Reshaping an antibody Fv against a Nostocaceae flagellin

The target is a flagellin from Nostocaceae, possibly just one domain of it: MAEPTLAAVFGANATQDANTLTISKADLTGLTASANNTAESLLVAIILQAKLSLNATNFDSNIDQSIVVDTGYTSFITRGTDNTGYRTDQLTVSLSKVDTNSTINPDNY

The starting design is an antibody Fv: VH: EVQLQQSGPELVKPGASVKISCKASGYTFTDYDMNWVKQSHGKNLEWIGLIDPGNGGTRYNQKFKGKATLTVDKSSRTAYMELLSLTSEDSAVYYCARYPQYKNDELVWGAGTTVTVSS VL: DIQMTQTTSSLSASLGDRVTISCRASQDIDKRLHWYQQKPDGTVNLLIFYSSDLQSGVPSRFSGSGSGTDYSLTISNLEQEDIATYFCQQNESIPLTFGGGTKLEIK

Predicted complex (target, then binder):
């Protein structure tokens, strides 16, 4: 078993060096790539791409996987002074590590 | 432990109204929507609507607009449903329910409040 | 409104049997379907959410599957405690709607 790869999590053409992580927008399933994608659109695309490999099935078969991205329950909320109806879709990110500390630290995953 | 305690059974006459309570405990009341469900004839389930206890915002099944009114009292952690202009078709068991938001949340339903509308 | 159809209203099976309960949506609900168990005393339990995800604490003999409009709940190795009515519910859009229920009896 091995750590999930950069390509599995971020797309086939993902690369990194000491200072940067580079993700190709063309690899992000469901995204229409454009120079004007909003920051929130890009974040959604990255999370959905990661969800393809960081699933519960893979987690159960790979002790080196620390993260699971799952689908949560859909909520129907209201926002603003007009109480406009919104649909809230939820994704959950579970962060598992050996039970030796209480702080979320990216270096421990 | 998450618990929803509903008010007792109601026997009412046609044309009257009734207000059913649902007191929540064991969780942060304002973090979850409160849903209401009607069960007719011991089987047929219908979603009435929901209320967000944080802001009082509501979403209703169109079928129950004008029949049901959902409110909350944050200080007593209590949700209310008022049923108006009762007819025999309103005789049912009414549940409050805290629906889950996350994968391992509990589904919690109250024990139900029986409303019987008779002449 | 999305209509949810459970064509089997009651079902009788023996202990140890495997049963499958079907649920059909009137339109694509993209796996936003949940399965509930209502015990004879009225207690309601969530079994499966998002078509196939098993709720924590639910025995592994329960499983869900399906996508699009067609969904199913499978109960393997039936036990006495499985006597209940099983409902599907869509979570794609409001009004949230339930199937008509399938009452399971053990003969």
């Amino acid at each position: 078993m091995a750590e999930p790869t950069l390509a599995a999590v971020f797309g086939a053409n993902a690369t990194q060096d000491a200072n940067t992580l580079t993700i190709s927008k063309a690899d992000l399933t469901g995204l229409t790539a454009s120079a004007n994608n909003t920051a929130e659109s890009l974040l959604v695309a990255i999370i959905l791409q990661a969800k393809l490999s960081l699933n519960a099935t893979n987690f159960d078969s790979n002790i080196d996987q620390s993260i699971v991205v799952d689908t949560g329950y859909t909520s129907f909320i209201t926002r603003g002074t007009d109480n406009t109806g919104y649909r809230t879709d939820q994704l959950t990110v579970s962060l598992s590590k050996v039970d030796t500390n209480s702080t979320i630290n990216p270096d421990n995953y | 432990e998450v618990q929803l305690q509903q008010s007792g059974p109601e026997l009412v006459k046609p044309g009257a109204s009734v207000k059913i309570s649902c007191k929540a405990s064991g969780y942060t009341f304002t973090d979850y929507d409160m849903n209401w469900v009607k069960q007719s004839h011991g089987k047929n389930l219908e979603w009435i609507g929901l209320i967000d206890p944080g802001n009082g915002g509501t979403r209703y099944n169109q079928k129950f607009k004008g029949k049901a009114t959902l409110t909350v009292d944050k200080s007593s952690r209590t949700a209310y449903m008022e049923l108006l202009s009762l007819t025999s078709e309103d005789s049912a068991v009414y549940y409050c329910a805290r629906y889950p938001q996350y994968k391992n949340d509990e589904l919690v339903w109250g024990a139900g409040t029986t409303v019987t509308v008779s002449s | 409104d999305i209509q949810m159809t459970q064509t089997t209203s009651s079902l009788s099976a023996s202990l140890g049997d495997r049963v499958t309960i079907s649920c059909r949506a009137s339109q694509d609900i993209d796996k936003r379907l949940h399965w509930y168990q209502q015990k004879p005393d009225g207690t309601v339990n969530l079994l499966i959410f998002y078509s196939s995800d098993l709720q924590s604490g639910v025995p592994s003999r329960f499983s869900g599957s399906g996508s699009g409009t067609d969904y199913s709940l499978t109960i393997s190795n039936l036990e006495q405690e499985d006597i209940a009515t099983y409902f599907c519910q869509q979570n794609e859009s409001i009004p949230l709607t339930f199937g008509g229920g399938t009452k399971l009896e053990i003969k």

Numbering is sequential along each chain. Binder residues carry VH or VL, and the rest belong to the target. All structures and binding outcomes here are computed, not measured.

The Fv sits across the target's strands at D70–R79 and G85–Q90. VH L50, VL I94 and VL L96 surround target F76, while VH P100 and VL H34 lean on Y73. Salt bridges join VH K103 to D70, VL R32 to D89 and VL E92 to R87. Each mutant builds on the running best, initially this design.

1. VH D33 in CDR-H1 grazes target F76, and VH Q101 in CDR-H3 brushes Y73 and Q90. Is the binder worse after VH D33T and VH Q101Y? No, it is predicted to bind better and becomes the running best. VH T33 still only grazes F76, but VH Y101 rests against S75 and Q90, with its backbone hydrogen-bonded to Q90. VH D52 also gains a hydrogen bond to T78. The ring plausibly covers the strands better, though either replacement could be responsible.

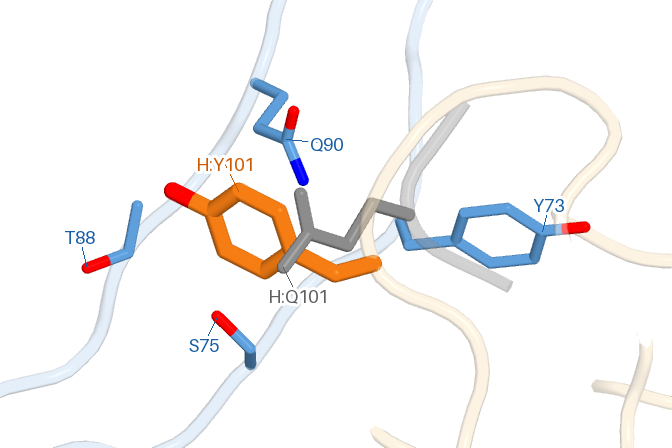
VH Q101Y near target Y73, S75, T88 and Q90, with the old side chain gray, the new one orange and the target blue. Only one of the repeated predictions is pictured each time, with dashes for its possible hydrogen bonds; the text counts only contacts that most of the models share.

2. VH D52 in CDR-H2 now bonds to target T78, and VL L96 in CDR-L3 touches F76. How is binding affected by VH D52M and VL L96Y? Negatively, in the prediction, and no reliable pose emerges. Methionine cannot replicate aspartate's hydrogen bond, and tyrosine may crowd F76, but the two effects can't be separated.

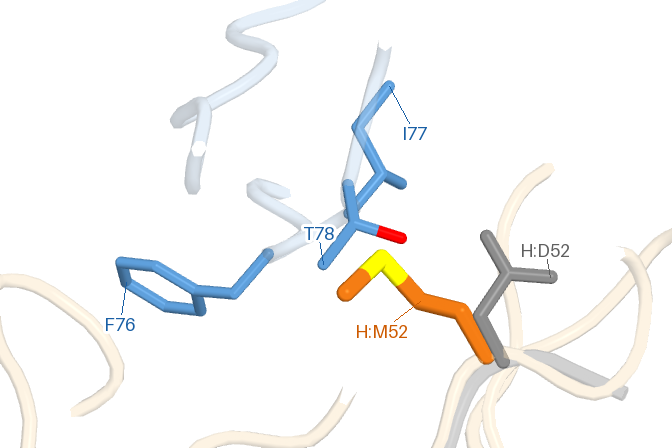
VH D52M, laid onto the earlier design's pose, beside target F76, I77 and T78.

3. VH G56 in CDR-H2 skims target N83, and VH P100 in CDR-H3 lies against Y73. What should we expect from VH G56N with VH P100V? Binding is likely impaired, with the Fv's placement left uncertain. Glycine and proline both have unusual backbone preferences, so either replacement might reshape its loop.

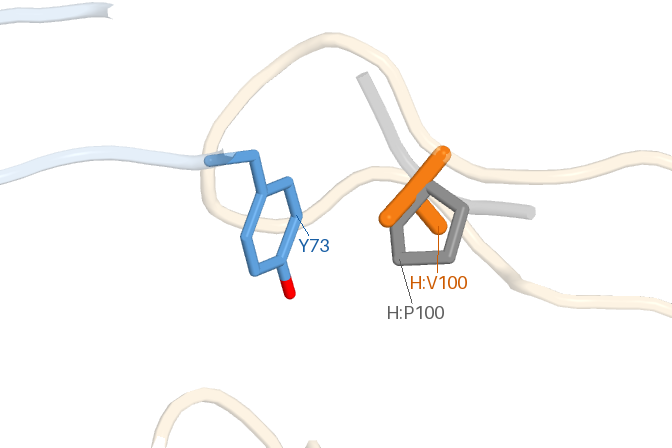
VH P100V next to target Y73.

4. VH D105 in CDR-H3 makes only glancing contact with target Y73. Does VH D105V make a worse binder? Yes, predicted binding falls, and the complex can't be modelled with confidence. So faint a contact doesn't explain this; perhaps the aspartate supports the loop's shape.

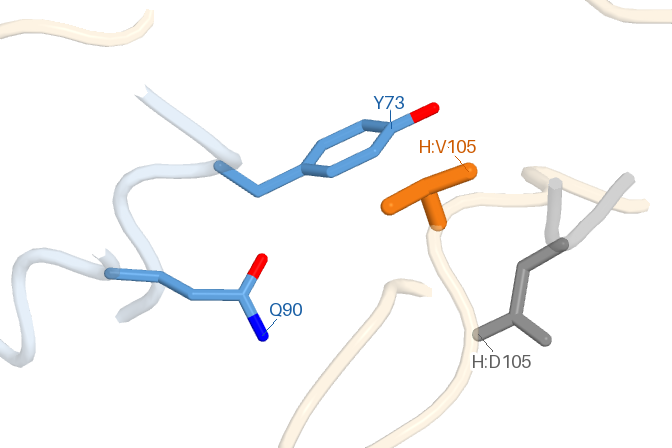
VH D105V with target Y73 and Q90.

5. VH Y101 covers target S75 and Q90, while VL N91 in CDR-L3 hydrogen-bonds to the backbone of T74. What do VH Y101N and VL N91L do to binding? They are predicted to weaken it, leaving no convincing pose. Asparagine offers less surface than tyrosine, and leucine's side chain can't hydrogen-bond, so either loss could matter.

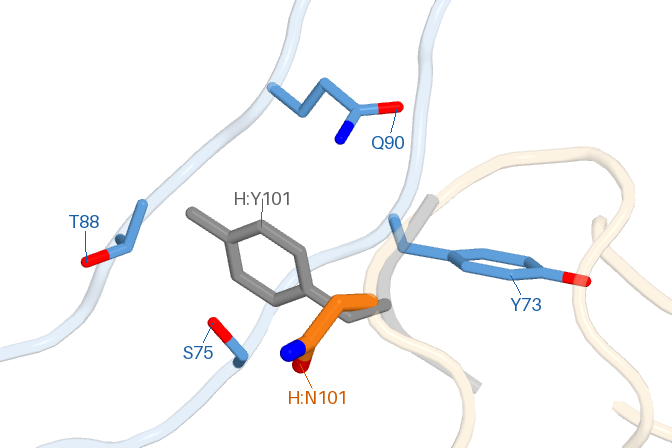
VH Y101N among target Y73, S75, T88 and Q90.

6. What is the outlook for VH P100K alone, replacing the proline against target Y73? Binding is likely impaired, and again no dependable pose appears. Both mutants that remove this proline fare worse, suggesting that its compact ring suits Y73 or holds CDR-H3 in shape.

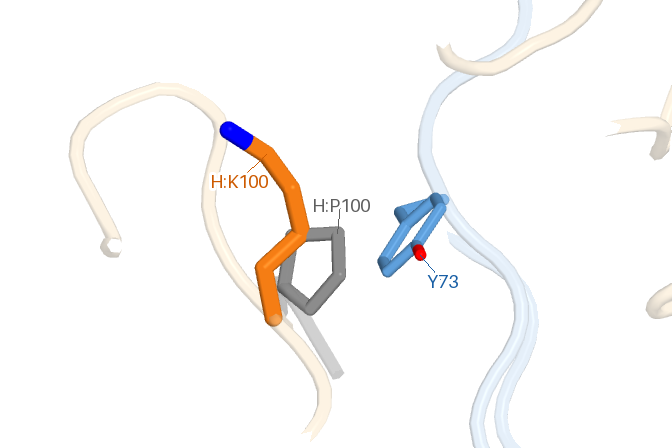
VH P100K beside target Y73.

7. VL F49, a framework residue, sits against target Y73. Is the binder worse with VL F49W? No, modelled binding improves, and the replacement is kept. Tryptophan reaches G72 as well as Y73, probably because a wider ring can lie over the space a glycine leaves open. Elsewhere, VL R32 settles against R87, and VL L46 loses touch with Y73.

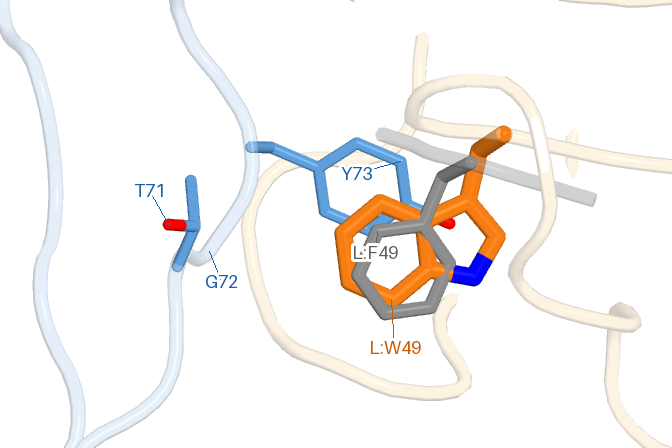
VL F49W alongside target T71, G72 and Y73.

8. VH G56 lies at the edge of the site, just brushing target N83. How does binding respond to VH G56S? It hardly changes in the prediction, so glycine stays. Serine is just as marginal a contact. This position evidently tolerates a small side chain, which hints that the proline replacement caused the trouble in mutant 3, though asparagine is untested alone.

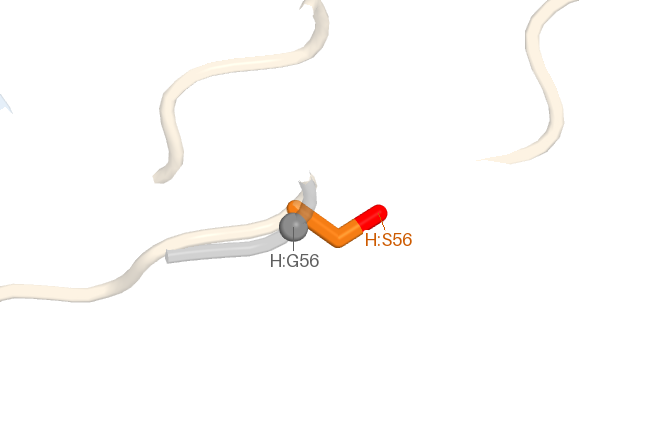
VH G56S, with no target residue close enough to be drawn.

9. VL E92 in CDR-L3 holds target R87 through a salt bridge and a backbone hydrogen bond. What outcome is expected for VL E92Y? Binding is likely comparable, and the running best stands. Tyrosine keeps the backbone bond and lies against R87, while VL R32 stops packing there. Aromatic contact with arginine may roughly repay the lost charge pair.

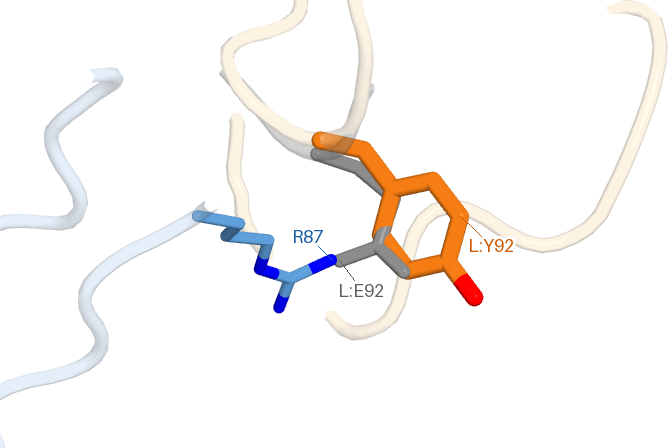
VL E92Y next to target R87.

10. VH L107 in CDR-H3 has no lasting contact with the target, and VL I94 in CDR-L3 touches F76. Do VH L107D and VL I94V weaken the binder? No, it is predicted to bind better, and both carry forward. Valine still meets F76, the aspartate makes no stable contact, and VH R59 gains a hydrogen bond to the backbone of Y86. A subtle repositioning is possible, but the contacts don't reveal which replacement helps.

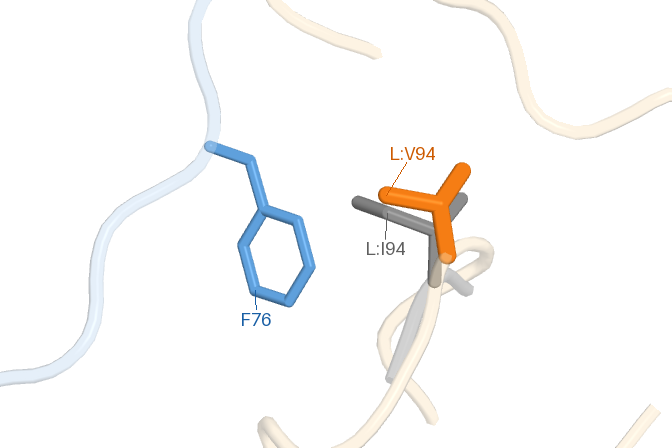
VL I94V against target F76.

11. VH Y101 rests on target S75 and Q90, and VL W49 now spans T71, G72 and Y73. How is binding affected by VH Y101K with the reversion VL W49F? Very negatively, according to the prediction. Lysine keeps the backbone bond to Q90 but loses the packing, and phenylalanine misses T71. VH T33 picks up I77, while VL R32 loses its hydrogen bond to T74. Giving up aromatic surface in two places probably accounts for the large drop.

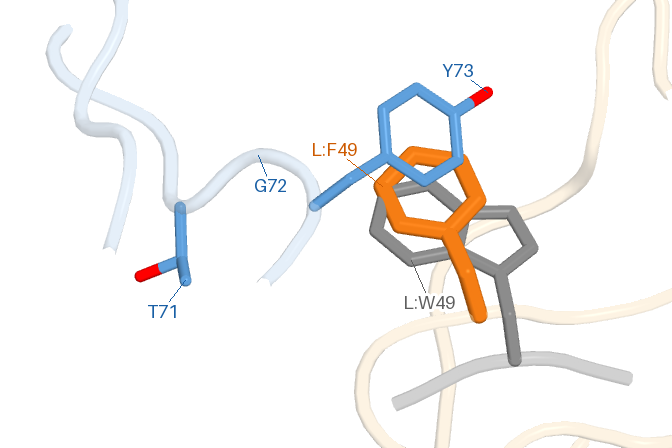
VL W49F with target T71, G72 and Y73.

12. VL R32 in CDR-L1 hydrogen-bonds to target T74, forms a salt bridge with D89 and lies against R87 despite their like charges. What should we expect from VL R32I together with VH Y101F, at the ring covering S75 and Q90? Binding is likely impaired. Phenylalanine preserves tyrosine's contacts and adds T88, whereas isoleucine merely touches T74. The arginine's lost polar contacts are the likelier cause, although the missing hydroxyl can't be ruled out.

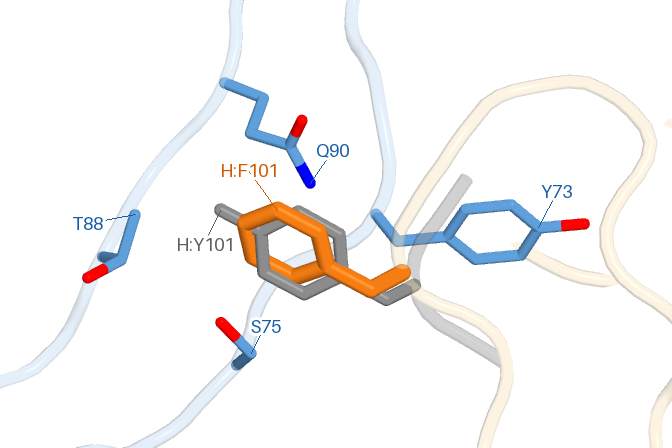
VH Y101F near target Y73, S75, T88 and Q90.

13. VL S93 in CDR-L3 only skims target F76. Is the binder worse after VL S93P? Yes, it is predicted to bind worse. Proline just brushes R87, and VL N91 gains contact with F76 and a backbone hydrogen bond to R87. However, VL R32 loses both its bond to T74 and its packing against R87. Proline may bend the loop enough to unsettle its neighbours.

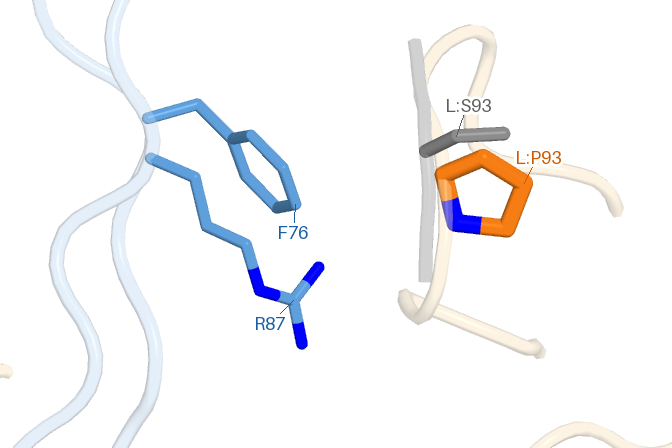
VL S93P with target F76 and R87.

14. VL D53 in CDR-L2 has no consistent target contact, though in the starting design it lies near D70. What does VL D53K do to binding? The predicted effect is positive, making this the running best. Lysine forms a salt bridge with D70 and rests against T71. Offering an acidic patch a long, positive side chain in place of another acid is the likely benefit.

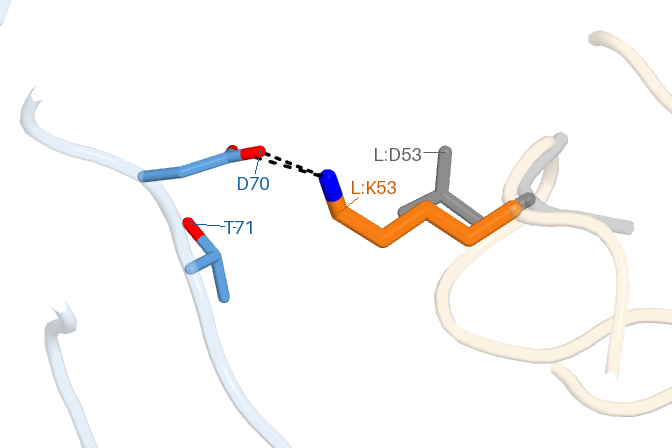
VL D53K beside target D70 and T71.

15. What is the expected result of VH Y101R alone, replacing the ring on target S75 and Q90? Binding is likely impaired, so tyrosine stays. VH R101 makes a backbone hydrogen bond to S75 and touches I77, but abandons Q90. VL W49 loses T71, and new contacts with T74 and T78 elsewhere apparently don't compensate. A flexible, charged chain seems a poor substitute for the flat ring.

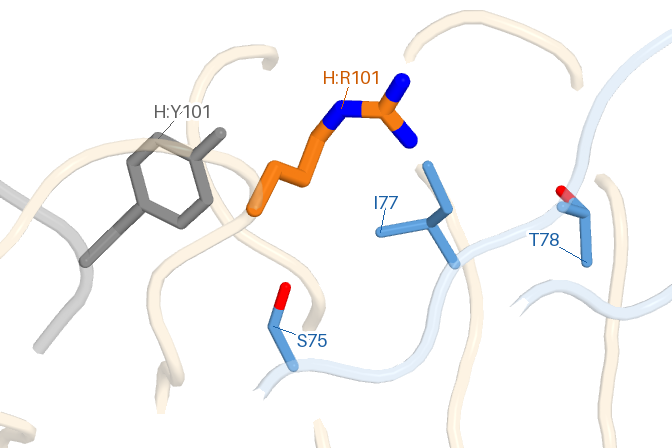
VH Y101R near target S75, I77 and T78, with the old binder laid onto the new pose.

The overall best is mutant 14, carrying VH D33T, Q101Y and L107D, plus VL F49W, D53K and I94V. It is predicted to bind far better than the starting design, with moderate confidence in the modelled interface.

Its sequence is: VH: EVQLQQSGPELVKPGASVKISCKASGYTFTDYTMNWVKQSHGKNLEWIGLIDPGNGGTRYNQKFKGKATLTVDKSSRTAYMELLSLTSEDSAVYYCARYPYYKNDEDVWGAGTTVTVSS VL: DIQMTQTTSSLSASLGDRVTISCRASQDIDKRLHWYQQKPDGTVNLLIWYSSKLQSGVPSRFSGSGSGTDYSLTISNLEQEDIATYFCQQNESVPLTFGGGTKLEIK

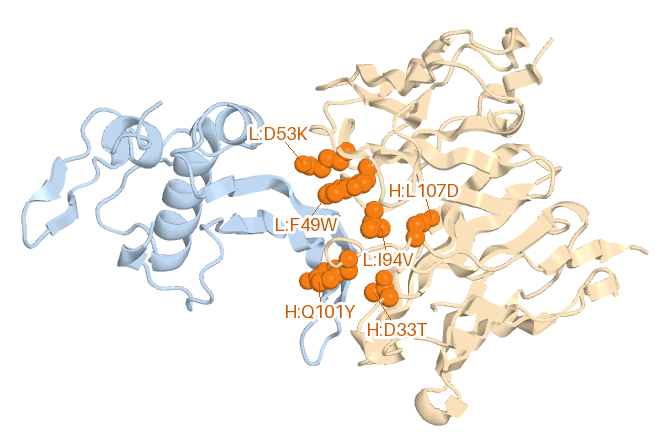
The final complex, with the target pale blue, the binder pale orange and side chains that differ from the start as orange spheres.

What does this target want? The predictions favor broad rings on its strands: tryptophan at VL 49 over target T71–Y73, and tyrosine at VH 101 over S75 and Q90. They favor proline at VH 100 against Y73, and the best design surrounds F76 with aliphatic VH L50, VL V94 and VL L96.

Around that core, they favor lysine at VL 53 for target D70, and probably arginine at VL 32 for T74 and D89. VH D52, N55 and R59 supply hydrogen bonds to T78 and the Y86 backbone. VL 92 accepts glutamate or tyrosine against R87, and VH 56 accepts glycine or serine.

The predictions argue against arginine at VH 101, lysine at VH 100, valine at VH 105 and proline at VL 93, each tested alone. Lysine or asparagine at VH 101, methionine at VH 52, leucine at VL 91 and tyrosine at VL 96 are also suspect, though each is tested only alongside another replacement.